# Reading a minibinder interface with CdiIo1, swap by swap

The target was CdiIo1, from Pseudomonadota.

Target sequence: MYYLMIWDRYLASIGRDGCLDKVEIPLDVANFFFRLDVEQYPILSSLSFDDYDMFSGAQIDSLVGELCSVASINPLISETVELMVDIMLKVRALGKNILFDPFKVD

Starting binder sequence: GPRRTLREVRLELAGEVIEFIRYAIKHLGVTPEELRAAYRAIFEGSDDPEEVRRRFLEFRDAVLAAQ

Predicted structure:
């Protein structure tokens, strides 16, 4: 599975689970993101399947913009995009990070 | 056909890489840290796209054979 999480760096730094909330990104949706045009969708197309990707602050705002744009041209992924945007808005309100995790099983 | 770029090979392998991560952690006892280290070595260790593909397949096969 490929997960997008609200990540608390302080909890992680003291050895606790930093994941405050998560949404699953189905593999077909993740593969669609990986294949997006690099110039139009520089953040979504740069997501890794072999490492973690972490974003905060203004980077999250840019990513929300990319998500809204891609959902407008592909309605098949709009439900997943809505869940992802909801988490990102929560992260911005909390002042935390988002973390994409390809290694999370549950 | 034309030579593939590193990005094209990574994209070809992405689904299989993600599925193997899940299988290896859940059923084979491989840790996320071990997989991350191996995958970084494979995908960041060579500029030759066909070598990257070969190294991933060899790694997967080696892990499966150790079972």
């Amino acid at each position: 599975m490929y997960y997008l999480m609200i990540w608390d760096r302080y909890l992680a730094s003291i050895g606790r689970d930093g994941c405050l909330d998560k949404v699953e990104i189905p593999l077909d949706v993740a593969n669609f993101f990986f294949r997006l045009d690099v110039e139009q969708y520089p953040i979504l197309s740069s997501l890794s399947f072999d490492d973690y990707d972490m974003f905060s602050g203004a980077q999250i705002d840019s990513l929300v913009g990319e998500l809204c744009s891609v959902a407008s041209i592909n309605p098949l992924i709009s439900e997943t995009v809505e869940l992802m945007v909801d988490i990102m808005l929560k992260v911005r309100a909390l002042g935390k990070n988002i973390l994409f995790d390809p290694f999370k099983v549950d | 056909g034309p030579r593939r770029t590193l990005r094209e090979v990574r994209l070809e392998l992405a689904g299989e890489v993600i599925e193997f991560i899940r299988y290896a952690i859940k059923h084979l006892g491989v840790t996320p840290e071990e997989l991350r280290a191996a995958y970084r070595a494979i995908f960041e260790g060579s500029d030759d796209p066909e070598e990257v593909r070969r190294r991933f397949l060899e790694f997967r096969d080696a892990v499966l054979a150790a079972q």

Every structure and binding outcome here was a computed prediction, not a measurement.

## 1. R10Y

With R10Y, the binder was predicted to bind far less tightly than the starting design, which remained the baseline. On binder helix 1, R10 had lain against target F49 and formed a salt bridge with target D50. The mutant could not be placed reliably on the target. Tyrosine offers a ring for packing but no positive charge, so losing the charge pair was a likely cause.

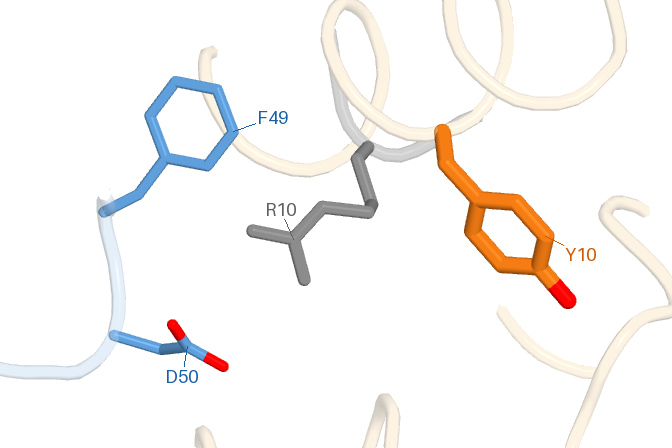
R10Y beside target F49 and D50, with the old side chain gray, the new one orange and target residues blue. These views use one predicted model apiece and draw its polar contacts as dashes; the discussion ignores those that don't recur across predictions.

## 2. R22Q

Checked in silico, R22Q looked like an upgrade and became the baseline. The arginine on helix 1 had only grazed target M1 and V105. Glutamine settled against target M1 and hydrogen-bonded to the backbone of target M1 and K104. Its shorter, neutral side chain can both donate and accept hydrogen bonds, which probably suited this exposed backbone.

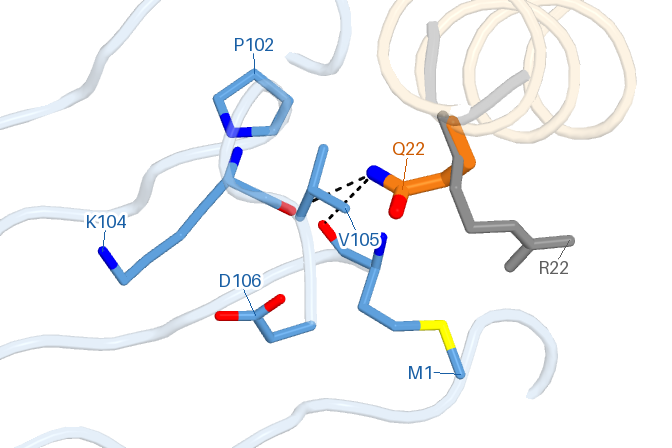
R22Q among target M1, P102, K104, V105 and D106.

## 3. E19M

For E19M, predicted binding deteriorated sharply relative to the baseline, and the swap was dropped. E19 on helix 1 had rested on target L27, whereas the mutant had no dependable binding pose. Methionine would ordinarily be a reasonable neighbor for leucine, so that contact did not explain the loss.

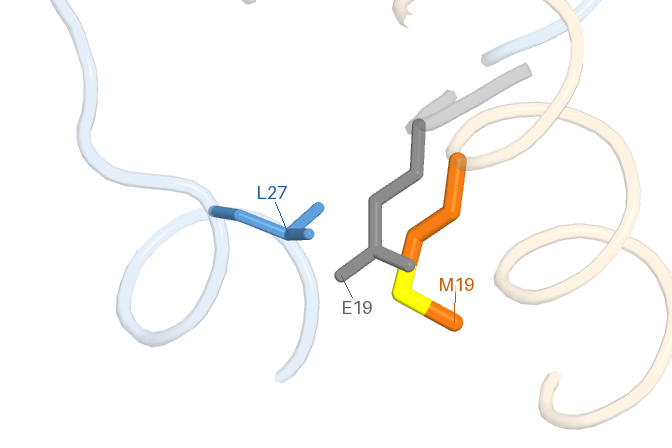
E19M near target L27, overlaid on the earlier design's pose.

## 4. I21S and R36H

With I21S and R36H, the modelled binder appeared to bind far more tightly, and both swaps entered the baseline. On helix 1, I21 had pressed against target P102 and F103, which the smaller serine scarcely reached. On helix 2, histidine replaced arginine's salt bridge to target D51 with a hydrogen bond and packing, while staying against target Y52 and F103.

Binder Y39 also gained contact with target F103, although binder Q22 lost its hydrogen bond to target K104. Smaller side chains may have let the helices seat better around that phenylalanine, but neither swap was tested alone.

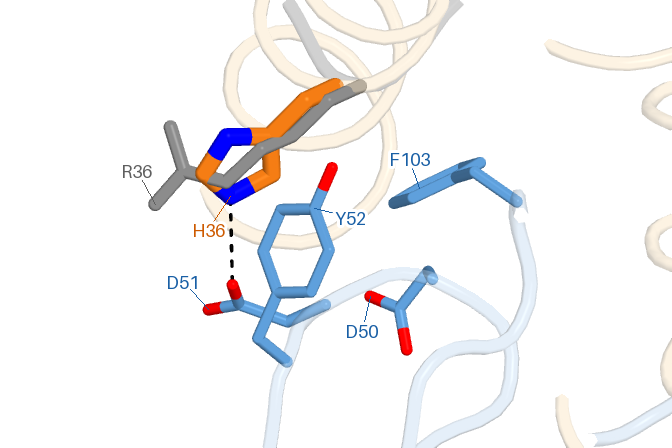
R36H beside target D50, D51, Y52 and F103.

## 5. E19T

Checked in silico, E19T looked like a wash, so the baseline kept E19. Threonine made only glancing contact with target L27, while binder I18 reached target Y2 and binder Q22 regained its bond to the backbone of target K104. The negative charge at position 19 thus seemed dispensable, and its removal was unlikely to explain the methionine result.

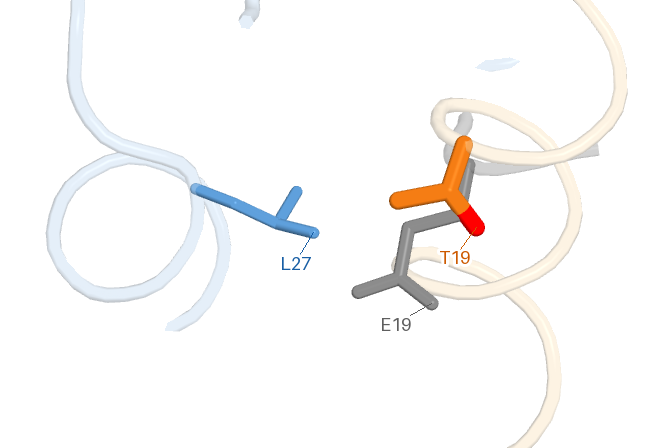
E19T next to target L27.

## 6. I25V and F43L

For I25V with F43L, computed binding fell far below the baseline, and neither swap was kept. On helix 1, valine still reached target V105 but lost target F103. On helix 2, F43 had covered target F49 and D50, whereas leucine merely brushed the aspartate.

New polar contacts, from binder R7 to the backbone of target S45 and from binder R40 to target D50, did not compensate. Both conservative-looking swaps withdrew packing from a target phenylalanine, a plausible reason for their joint cost.

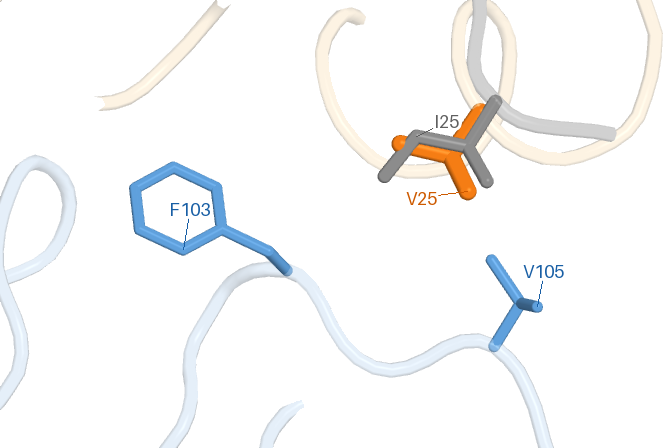
I25V beside target F103 and V105.

## 7. P32I and H36F

With P32I and H36F, the binder was predicted to bind about as tightly, and the baseline stood. On helix 2, isoleucine made fuller contact with target F103 than proline had. Phenylalanine kept histidine's packing against target D51, Y52 and F103 but gave up the hydrogen bond. That bond appeared replaceable, although other changes, including one from binder Q22 to the backbone of target P102, may have offset its loss.

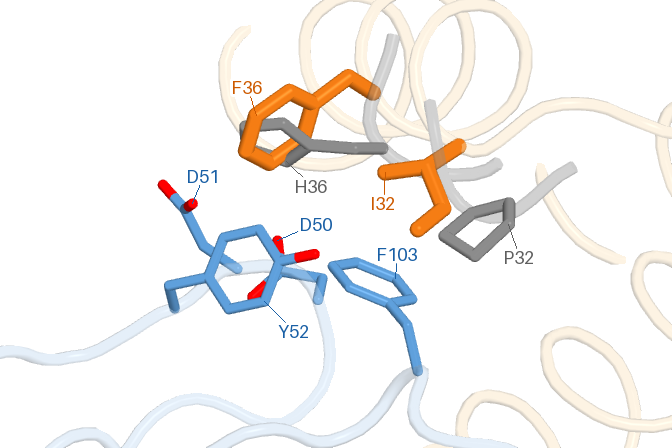
H36F and P32I with target D50, D51, Y52 and F103.

## 8. A14S and H36R

Checked in silico, A14S with H36R came out about even and was not carried forward. On helix 1, serine preserved alanine's fit against target F34 and F49 and added a hydrogen bond to target N31. Arginine restored the salt bridge to target D51. Its return at no net cost cautioned against crediting histidine alone for the gain in mutant 4.

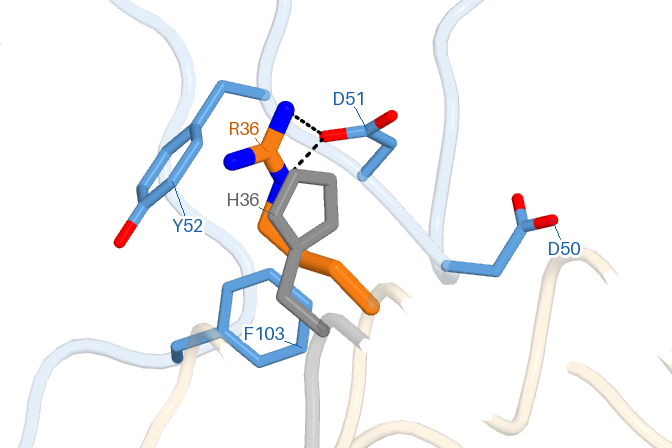
H36R facing target D50, D51, Y52 and F103.

## 9. G15W and Q22L

For G15W with Q22L, predicted binding deteriorated, leaving the baseline unchanged. Where glycine on helix 1 had hardly met the target, tryptophan spread over target L27, D28 and N31, and binder E19 lost its contact with that leucine. Binder L22 still touched target M1, but its side chain could not hydrogen-bond to the backbone. Either the added bulk or the lost polarity could have been responsible.

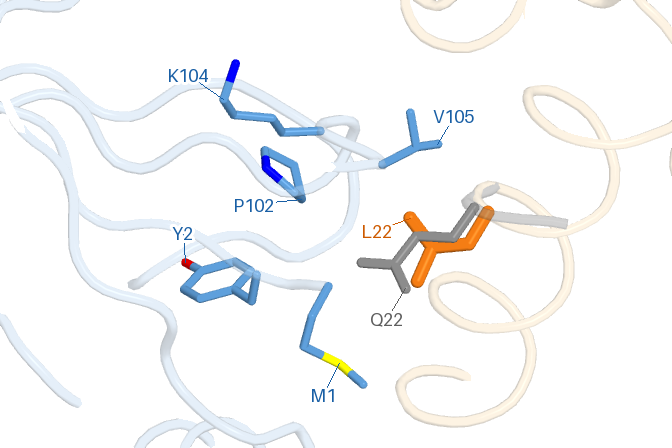
Q22L among target M1, Y2, P102, K104 and V105.

## 10. R10G and I18L

With R10G and I18L, the binder was expected to bind far less tightly, and the pair was discarded. No convincing complex emerged. Glycine removed the side chain that had engaged target F49 and D50, and it also tends to destabilize helices. Leucine changed the branching of a residue that had fitted against target L27, F34 and F49. The result echoed R10Y, though the two effects could not be separated.

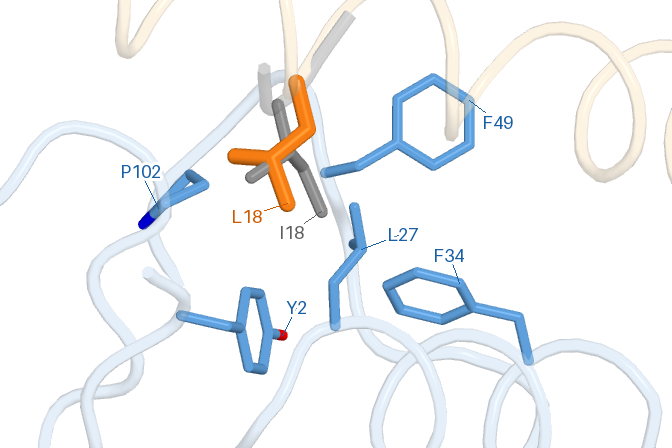
I18L overlaid on the earlier design's pose, with target Y2, L27, F34, F49 and P102.

## 11. Q22V and L35F

Checked in silico, Q22V with L35F looked like a major downgrade and was set aside. Binder Q22 had hydrogen-bonded to the backbone of target M1, and L35 on helix 2 had leaned on target F103. The mutant's placement was too uncertain to assign contacts. Valine's lack of a polar group, crowding by the larger phenylalanine, or both might have spoiled the fit.

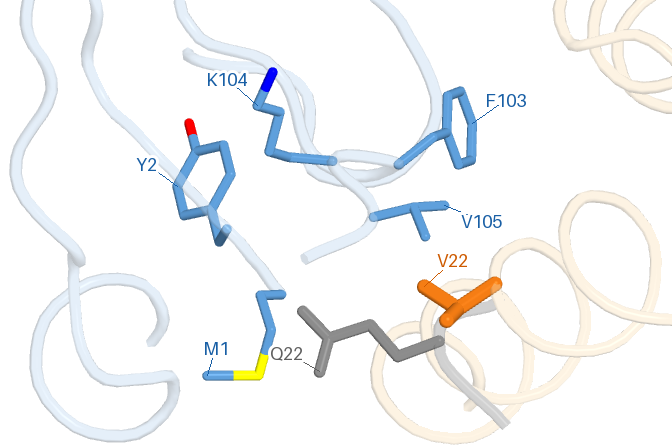
Q22V with target M1, Y2, F103, K104 and V105.

## 12. A14L and Y39L

For A14L with Y39L, modelled binding weakened, so the baseline held. Binder L14 kept target F34 and F49 and reached target N31, while L39 on helix 2 retained tyrosine's partners, target D50 and F103. Binder R7 and R40 gained polar contacts, but binder I18 lost target F34. Bulk at position 14 may have pushed that neighbor off the ring, although removing the tyrosine could also have mattered.

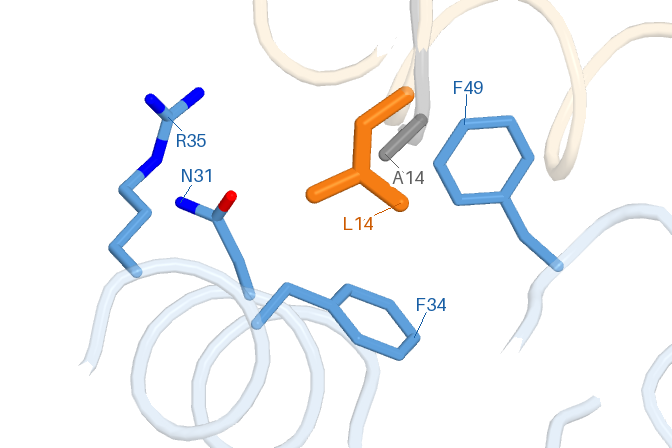
A14L beside target N31, F34, R35 and F49.

## 13. L11Q and A14V

With L11Q and A14V, the binder was predicted to hold the target far less tightly, and both swaps were dropped. On helix 1, position 11 kept its packing and backbone hydrogen bond with target R35, and position 14 still met target F49. However, binder positions 11, 14 and 18 all lost target F34. A polar residue beside a branched one had apparently undone the hydrophobic cluster around that ring.

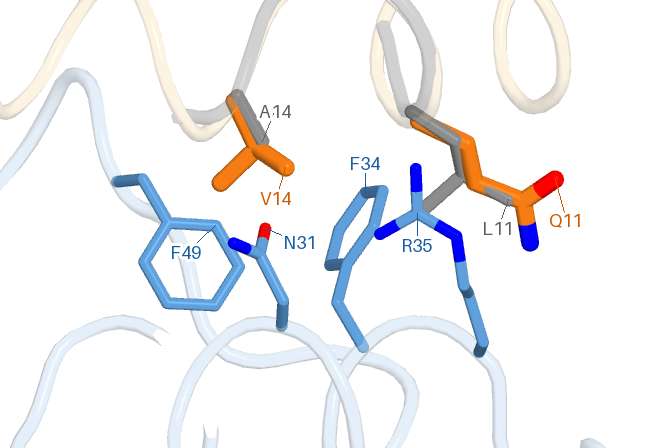
A14V and L11Q with target N31, F34, R35 and F49.

## 14. S21T and F56Y

Checked in silico, S21T with F56Y looked like an upgrade, and this mutant became the baseline. Threonine packed against target F103, which serine had only skimmed, and binder Q22 recovered its hydrogen bond to the backbone of target K104. Threonine may have offered a useful size between serine and isoleucine. Position 56, on helix 3, had no lasting target contact before or after, but an effect through the binder's fold remained possible.

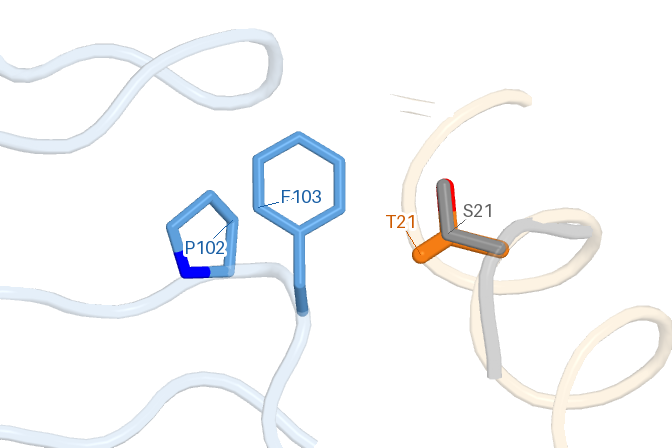
S21T next to target P102 and F103.

## 15. Q22H and H36R

For Q22H with H36R, predicted binding persisted essentially unchanged, and the baseline was retained. Binder H22 lay against target V105 instead of bonding to the backbone of target M1 and K104, while binder K26 lost contact with that valine. Binder R36 again paired with target D51. Glutamine's hydrogen bonds therefore seemed not to be essential, at least in this combination.

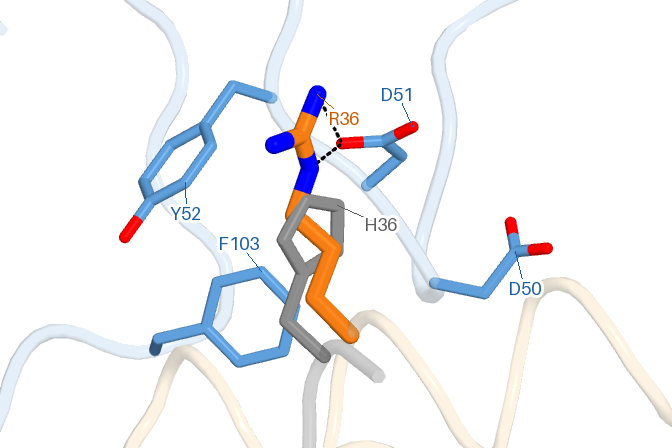
H36R alongside target D50, D51, Y52 and F103.

## 16. K26I and P32F

With K26I and P32F, the modelled binder appeared to bind much less tightly, and neither swap was adopted. Position 26 on helix 1 still touched target V105, and position 32 on helix 2 still touched target F103. The contacts left this large loss unexplained: keeping the same partners did not guarantee an equally good fit.

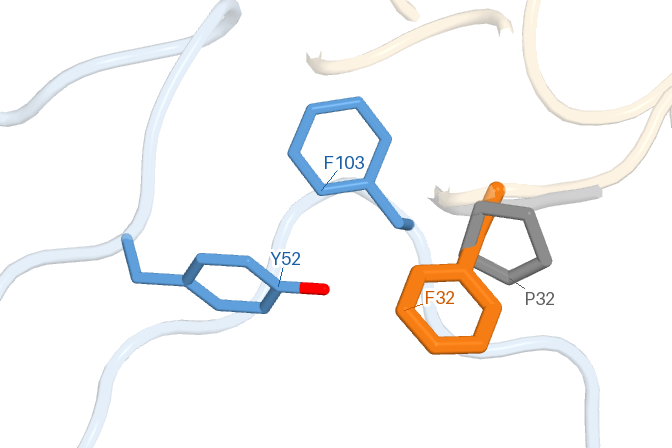
P32F beside target Y52 and F103.

## 17. R7S and K26Y

Checked in silico, R7S with K26Y looked like a steep downgrade and was not kept. From helix 1, R7 had hydrogen-bonded to the backbone of target F34 and L36, whereas serine made no consistent contact. Tyrosine stayed on target V105 and bonded to the backbone of target D106, but binder Q22 lost its bond to target K104. Losing arginine's long reach was a plausible cause, although both mutants that replaced binder K26 fared badly.

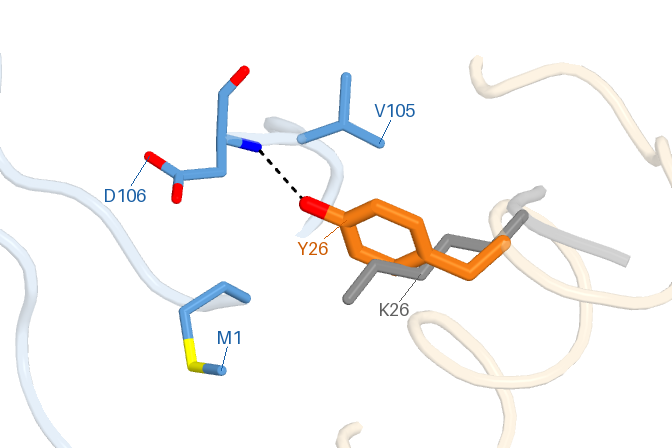
K26Y near target M1, V105 and D106.

## 18. I18K

For I18K, predicted binding deteriorated greatly, and the baseline kept isoleucine. Lysine hydrogen-bonded to the backbone of target M1 and P102 and lay along target Y2, L27 and P102, but it abandoned target F34 and F49. Binder Q22 also lost its bond to target K104. The new hydrogen bonds probably could not repay the cost of losing contact with the rings and bringing a charge into a hydrophobic patch.

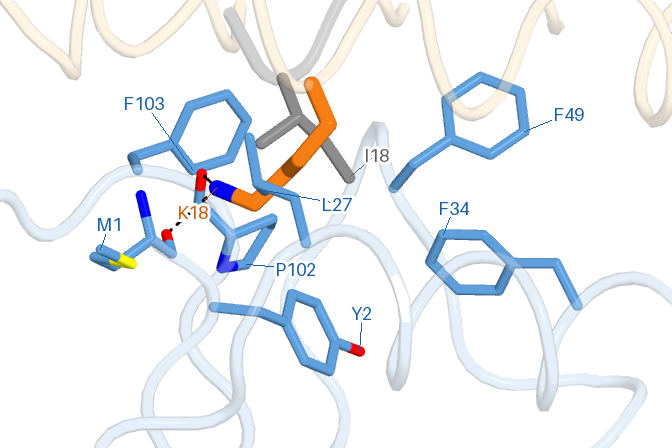
I18K among target M1, Y2, L27, F34, F49, P102 and F103.

## The overall best design

Mutant 14 ranked highest, with a confidently modelled interface and predicted binding far better than the start. It differed from the starting design by I21T, R22Q, R36H and F56Y.

Final binder sequence: GPRRTLREVRLELAGEVIEFTQYAIKHLGVTPEELHAAYRAIFEGSDDPEEVRRRYLEFRDAVLAAQ

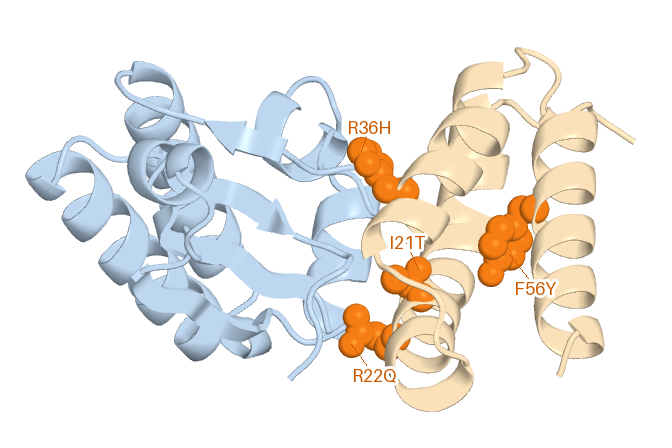
The final complex, with the target pale blue, the binder pale orange and side chains that differ from the start as orange spheres.

## What CdiIo1 wanted from a binder

The predictions favored close, largely hydrophobic packing around the target's F34, F49 and F103. Binder L11, A14 and I18 covered target F34, while binder A14, V17, I18 and F43 met target F49. Binder T21, I25, P32, L35, H36 and Y39 surrounded target F103. The better designs had small residues at binder positions 14 (alanine or serine) and 21 (threonine or serine).

Around that core, they favored polar side chains with suitable reach: binder R7 for the backbone of target F34 and L36, binder R10 for target D50, and glutamine over arginine at binder position 22 for the backbone near the target's termini. Binder position 36 was more permissive, accepting histidine, arginine or phenylalanine in the combinations tried.

The predictions argued against tyrosine at binder position 10, lysine at 18 and methionine at 19. Paired swaps also warned, less specifically, against enlarging binder A14, making L11 polar, shortening R7, I25 or F43, or replacing K26. Above all, they favored keeping the target's phenylalanines covered over adding polar contacts elsewhere.